Binding a backbone-rich patch on a DUF7907 protein

A surface rich in glycine, alanine and threonine gives a binder few large side chains to grip, and its exposed backbone groups need hydrogen-bond partners once water is displaced. This site on a DUF7907 domain-containing protein from Hypoxylaceae posed that problem for an 86-residue minibinder. All structures and changes in binding described here were predicted, not measured.

Target sequence: MYAILTTALAFASAAVATPALKERQESKFRLQATGKLAAWALINAHADAGRNVIQIQRPSVYQSDVTYLDGTELYFDLGTTVPWGVQMPDVPAGDVGQVFSQPGQKSPGFELDAQNLLAFNSNIEGFWACPVNDTFELFYGLNASQDNLPSDECLQIQLQASTV

Starting binder sequence: MKVPVFEQKGKDFWVADLGDDIRLFEVYKENGKKKVYVKEFTPKMKKKSLKEKLKVAQTAYEMAMGYGVKEVELFKEGDRELIVPK

The predicted pose of the binder on its target:
């Protein structure tokens, strides 16, 4: 913060104050997959009453849904009156469960790391994109055994945040 | 309004109790489409204006369907009211 002000000589050309605009804390971001599905968009798709699956879709067709952190809880901004929180599966290491979004407060433990990768309980690993009906859906499991994945075509990914 | 726990009562049928506002809320899947009903407002909510009922119905609809809508209408269908988004 004060380094911007104390390096005033650099600010003779600081007409490019874009870095300060970039440093404004944007409370909202979009999530994209990494790895083999780099830049693929995370979106909500309705599954059951009060429950969405999270799909990982081609960015040429879909734009990621807007997300934000409130404390350590991750929410989708779906334009709904009650925000939709991200529910992580409660599984031991080696097992895998599906990630959902549901109305209201759900799993705590989310944060962005220094590279804007989404961490759950301080881990950026454990996210999987698994094929379901011609699309990928989001699953979670640390050190998941191949036998516990819903498909042998699941791809391990990280989740990259980008500003809206 | 309370955040519901939707209970699946059949392959294509879910219900919820929405606390202080809607005593019985129903979601049906019919021919690939979902229909969303208020079966019964609470006695407190029954006394509220239509505007207030529509706002509660909109919130309930959104919690069932997982996307936002601008407004809703209610249409009587037998003993329940169909929620129609606009």
């Amino acid at each position: 913060m004060y380094a911007i002000l104390t390096t005033a000589l650099a600010f003779a050309s600081a007409a490019v104050a874009t870095p300060a605009l970039k440093e404004r804390q944007e409370s909202k971001f979009r999530l994209q997959a990494t790895g083999k599905l780099a830049a693929w968009a995370l979106i909500n798709a309705h599954a059951d009453a009060g429950r969405n699956v999270i799909q990982i879709q081609r960015p040429s067709v879909y734009q990621s849904d807007v997300t934000y952190l409130d404390g350590t809880e991750l929410y989708f901004d779906l334009g709904t009156t009650v925000p939709w929180g991200v529910q992580m599966p409660d599984v031991p290491a080696g097992d895998v469960g599906q990630v959902f979004s549901q109305p209201g407060q759900k799993s705590p433990g989310f944060e962005l790391d220094a590279q804007n990768l989404l961490a759950f309980n301080s881990n950026i690993e454990g996210f999987w994109a698994c094929p379901v009906n011609d699309t990928f859906e989001l699953f979670y499991g640390l050190n998941a055994s191949q036998d516990n994945l819903p498909s042998d075509e699941c791809l391990q990914i990280q989740l990259q945040a980008s500003t809206v | 309004m309370k955040v519901p726990v939707f209970e699946q009562k059949g392959k294509d049928f879910w219900v919820a109790d929405l606390g202080d506002d809607i005593r019985l809320f129903e979601v049906y899947k019919e021919n690939g489409k979902k229909k969303v009903y208020v079966k019964e407002f609470t006695p407190k909510m029954k006394k509220k204006s239509l505007k207030e009922k529509l706002k509660v119905a909109q919130t309930a609809y959104e919690m069932a369907m997982g996307y936002g809508v601008k407004e809703v209408e209610l249409f009587k269908e037998g003993d329940r009211e169909l929620i129609v988004p606009k």

At the start, binder Phe6, Trp14 and Val27 gathered around target Ala49. The binder's second helix and the following loop lay along target Leu78 to Val82 and made backbone hydrogen bonds to target His46, Gly50 and Leu78. Each design below replaced binder residues in the reference, meaning the best design up to that point.

V3E/Y67F: predicted binding deteriorated versus the reference. Binder Val3, in a loop, had rested on target Pro103 and Gly104, while binder Tyr67 grazed target Leu78 and Thr80. The variant could not be placed reliably. A charge beside proline may have been unfavorable, but the loss of the tyrosine hydroxyl could also have mattered.

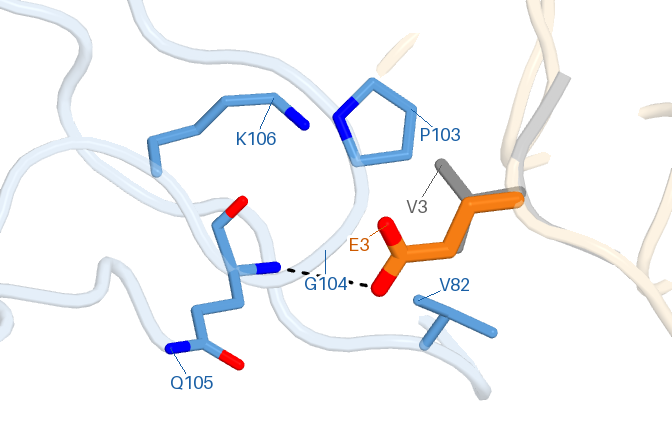
V3E near target Pro103 and Gly104, with the old side chain gray, the new one orange and target residues blue. In every panel, a dashed line is a polar contact in that particular model; the text counts only contacts that most of the models share.

Once M65Q was introduced, the predicted interaction weakened sharply. Binder Met65, at the end of the second helix, had hydrogen-bonded to target His46 through its backbone. Glutamine could offer the same bond, yet no dependable complex emerged, suggesting that the nonpolar side chain helped seat the helix.

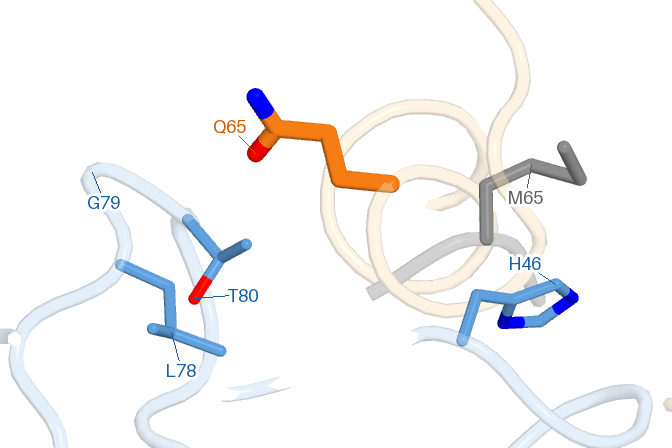
M65Q laid onto the reference pose, near target His46 and Leu78.

Introduced into this binder, G66S was a large setback for predicted binding. Binder Gly66 had sat just past the helix, lightly touching target His46, Asn52, Leu78, Thr80 and Trp84. With serine the placement became uncertain. This turn probably needed glycine's small size or backbone freedom.

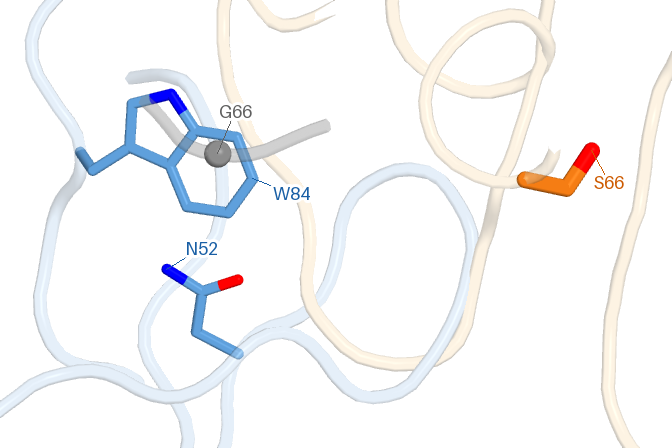
G66S laid onto the reference pose, near target Asn52 and Trp84.

If I had to sum up the prediction for K34E, it would be far better. On the binder's fourth strand, Lys34 had packed against and hydrogen-bonded to target His46. Glutamate kept both interactions while losing a bond to the backbone of target Ala47. Removing a positive charge near the histidine may explain the gain. This design became the reference.

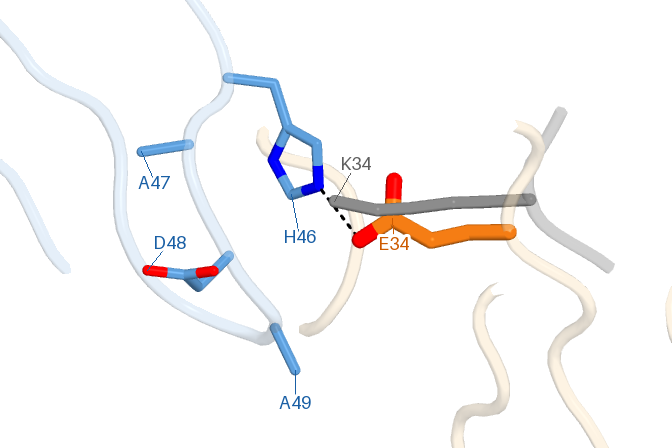
K34E beside target His46, Ala47 and Asp48.

W14M/K29F/E62H: computed binding fell far below the reference. Binder Trp14 had covered target Asp48 and Ala49, binder Lys29 had brushed target Ala47 and Asp48, and binder Glu62 had hydrogen-bonded to target Thr81. With both strands and helix altered, and no trustworthy pose, the loss could not be assigned to one replacement.

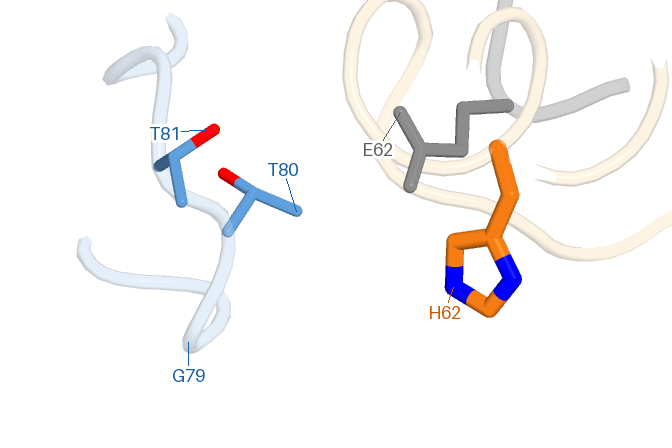
E62H beside target Thr80 and Thr81.

Once P4I/M63Q/A64G was introduced, the modelled interaction weakened greatly. Binder Pro4 and Met63 had leaned on target Pro103, and binder Ala64 had shared a backbone hydrogen bond with target Gly50. The new contacts were unresolved. Glutamine may have spoiled nonpolar packing, or glycine may have loosened the helix.

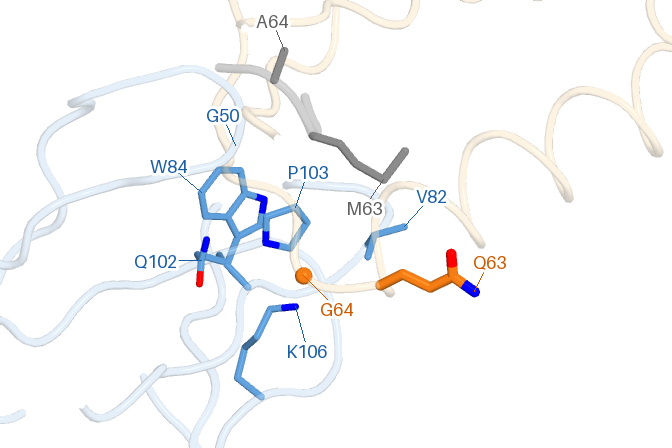
M63Q/A64G laid onto the reference pose, near target Gly50, Val82 and Pro103.

P4V/A64L/G66V was a severe setback for expected binding. Binder Pro4 had contacted target Pro103, while the backbones of binder Ala64 and Gly66 had bonded to target Gly50 and Asn52. Larger side chains plausibly obstructed this close approach, though no reliable structure was available to show it.

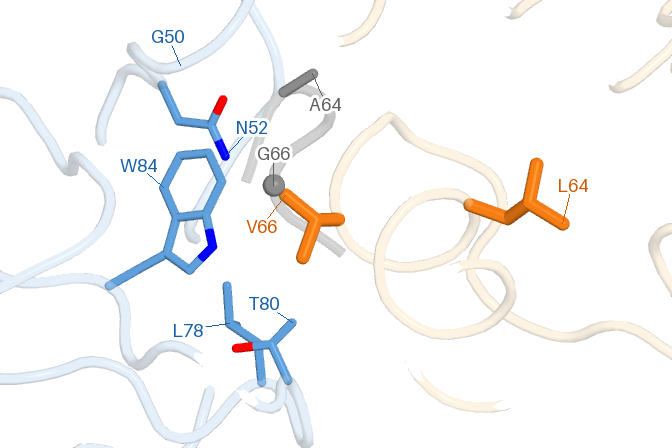
A64L/G66V near target Gly50, Asn52 and Trp84.

In a word, the prediction for V3I/Q58K was better. Binder Ile3 kept valine's contacts with target Pro103 and Gly104 while offering more nonpolar surface. On the binder's helix, Gln58 had lacked a steady partner, whereas Lys58 hydrogen-bonded to target Thr81. Either could have helped, and both were carried forward.

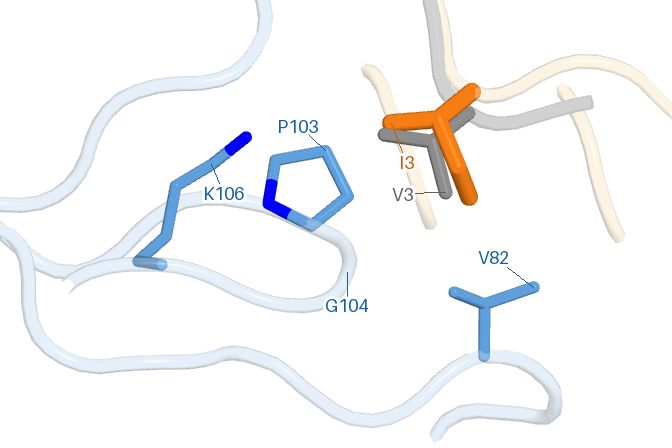
V3I beside target Val82, Pro103 and Gly104.

E62H: predicted binding deteriorated greatly versus the new reference. Like glutamate, binder His62 lay against target Thr80 and bonded to the side chain and backbone of target Thr81, and its own backbone gained a bond to target Trp84. However, binder Lys58 and Gly66 lost their bonds to target Thr81 and Asn52, and binder Thr59 traded packing on Thr81 for a hydrogen bond. The ring seemingly preserved local contacts while unsettling its neighbors.

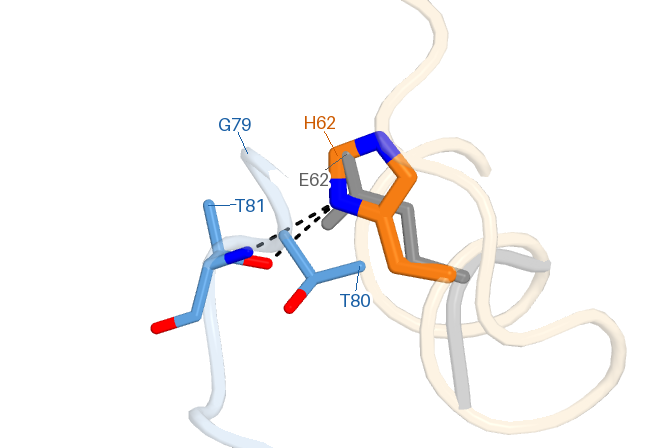
E62H near target Gly79, Thr80 and Thr81.

Once I3M/E34H/E62S was introduced, the computed interaction became much weaker. The original binder residues had engaged target Pro103, His46 and Thr81, respectively, and the variant had no convincing placement. Serine was probably too short to reproduce glutamate's bonds, but its effect was not isolated.

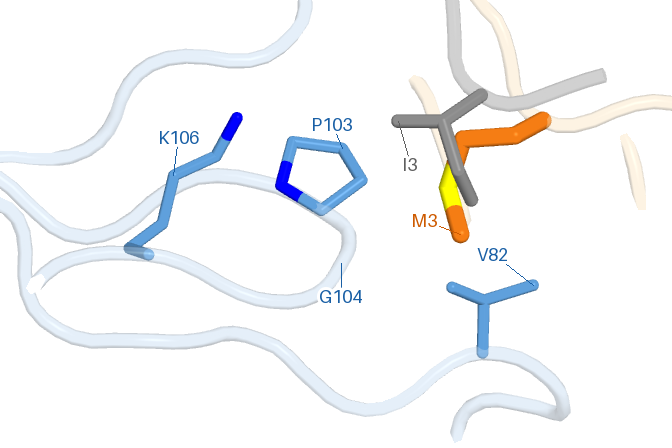
I3M beside target Val82, Pro103 and Gly104.

Introduced together, E34K/M63F/M65K was a major setback for predicted binding. Binder Glu34 and Met65 had both contacted target His46, and binder Met63 had lain on target Val82 and Pro103. The new arrangement was uncertain. Positive charges near the histidine could have been responsible, as could a rigid ring in place of flexible methionine.

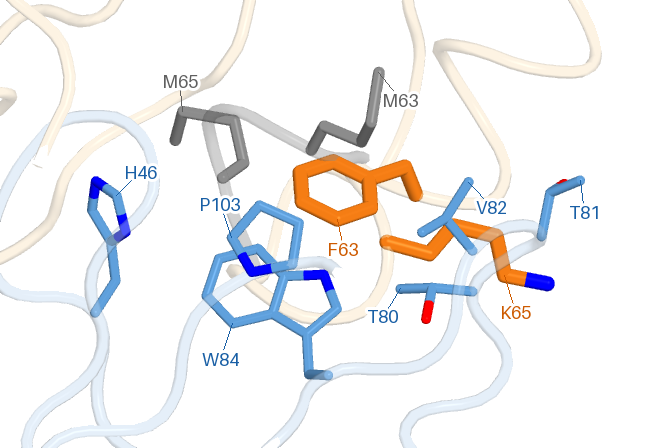
M63F/M65K laid onto the reference pose, near target His46, Val82 and Pro103.

Summed up briefly, the prediction for A64V/G66S/Y67K was far worse. Binder Val64 added packing on target Ala49, binder Ser66 bonded to target Asn52 and met Trp84, and binder Lys67 only skimmed target Thr80. Meanwhile, binder Met65 lost its hold on target His46, and binder Pro4 left target Pro103. The extra bulk may have displaced the helix end, so new contacts alone were a poor guide.

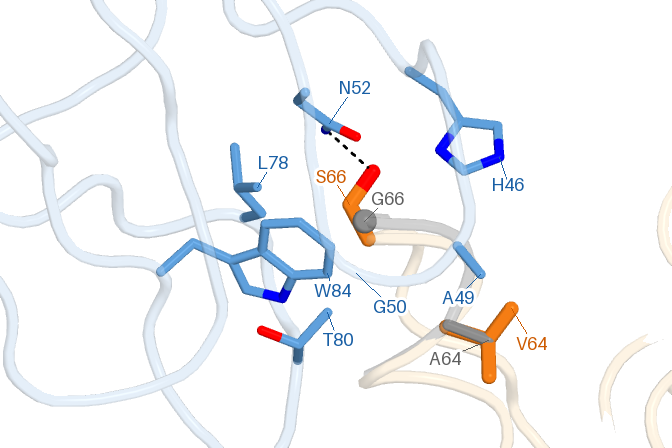
A64V/G66S near target Ala49, Asn52 and Trp84.

P4A/A64V/Y67K: modelled binding deteriorated versus the reference. Binder Ala4 lost proline's contact with target Pro103, binder Val64 again reached target Ala49, and binder Lys67 stayed peripheral. The loss was milder than in the preceding design, which shared A64V/Y67K, consistent with serine at binder position 66 being especially costly.

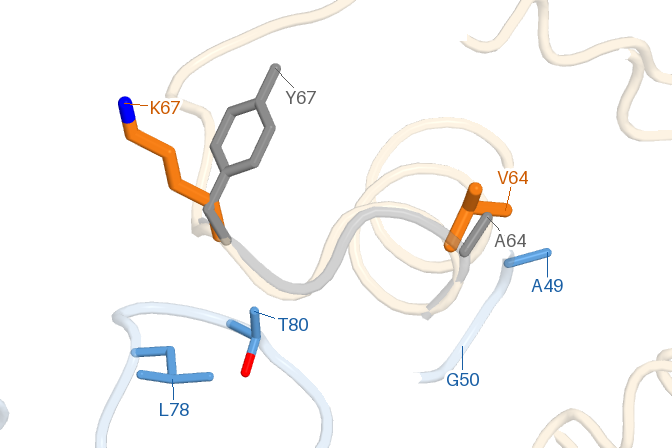
A64V/Y67K near target Ala49, Gly50, Leu78 and Thr80.

Once M63E was introduced, the predicted interaction weakened steeply. Binder Glu63 still lay against target Val82 and Pro103, as methionine had. The likely cost was chemical, since a carboxylate pressed onto nonpolar side chains gives up water without gaining hydrogen bonds.

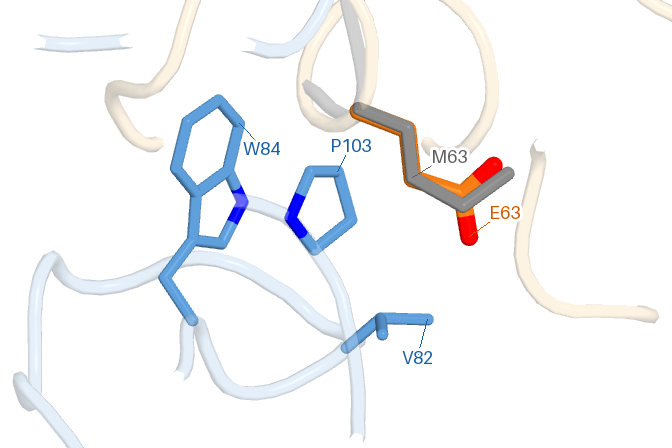
M63E beside target Val82, Trp84 and Pro103.

Introduced into this binder, F25L/E34W/F75K was an improvement for predicted binding. Binder Trp34 gave up the hydrogen bond to target His46 but spread across His46, Ala47 and Asp48, while binder Pro4 lost contact with target Pro103. Binder strand positions 25 and 75 had no lasting target contact before or after. A broad ring covering the target strand is a plausible explanation, although the other replacements could have acted through the fold. All three were carried forward.

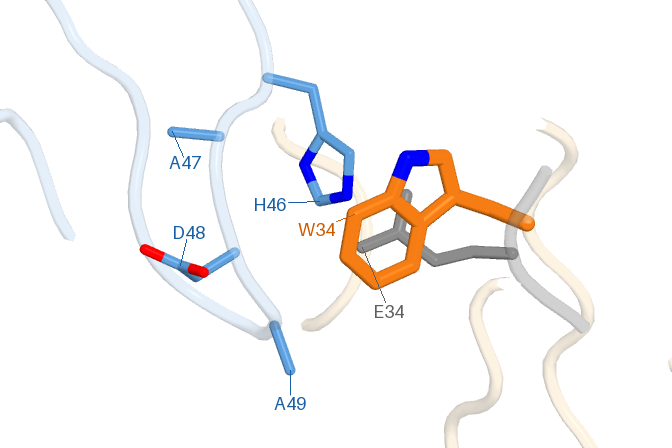
E34W beside target His46, Ala47 and Asp48.

If I had to sum up the prediction for F6M/A64Q, it would be much worse. In a binder loop, Phe6 had covered target Ala49 and Gly50, whereas methionine reached only Ala49. Binder Gln64 kept the backbone bond to target Gly50, and binder Trp34 gained contact with target Ala49. Lost aromatic cover or crowding at the helix end may have outweighed that addition.

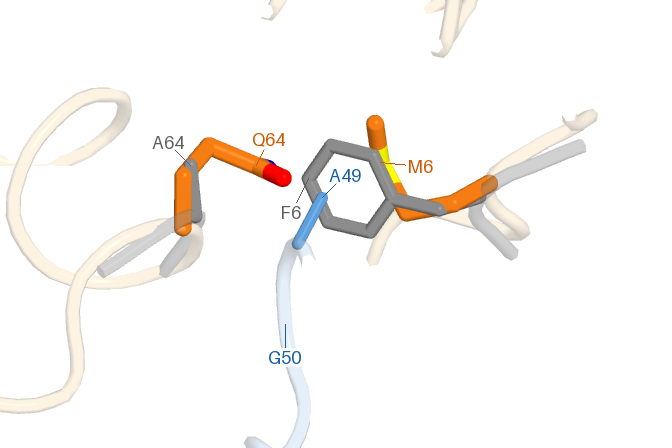
F6M/A64Q beside target Ala49 and Gly50.

The best design overall carried V3I/F25L/K34W/Q58K/F75K. Its predicted binding was far better than that of the start, and its interface was modelled with confidence.

Final binder sequence: MKIPVFEQKGKDFWVADLGDDIRLLEVYKENGKWKVYVKEFTPKMKKKSLKEKLKVAKTAYEMAMGYGVKEVELKKEGDRELIVPK

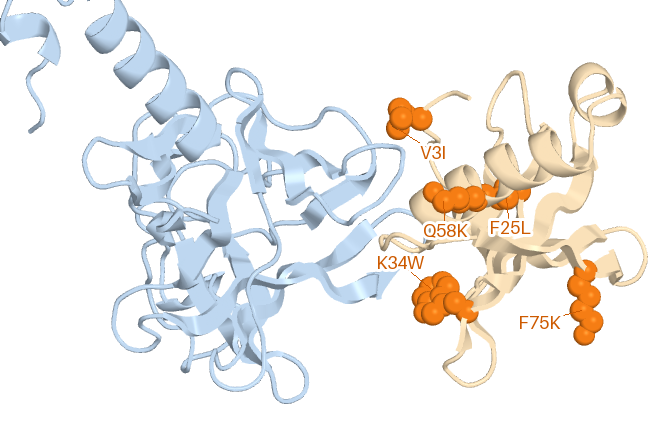
The whole final complex, with the target pale blue, the binder pale orange and side chains that differ from the start as orange spheres.

For this target, the predictions favored nonpolar cover around a close backbone fit. Binder Ile3 and Met63 covered target Val82 and Pro103, while binder Phe6, Trp14 and Val27 surrounded target Ala49. Beside target His46, binder position 34 did better with glutamate than lysine, and best with tryptophan in the company of two other replacements. Binder Glu62 and Lys58 supplied hydrogen bonds to target Thr81.

At the binder's helix end, the predictions favored keeping small Ala64, nonpolar Met65 and flexible Gly66, whose backbones bonded to target Gly50, His46 and Asn52, although Ala64 was never replaced alone. The clearest things to avoid in the binder were lysine at 34, histidine at 62, a negative charge at 63, a polar replacement at 65 and even a small side chain at 66.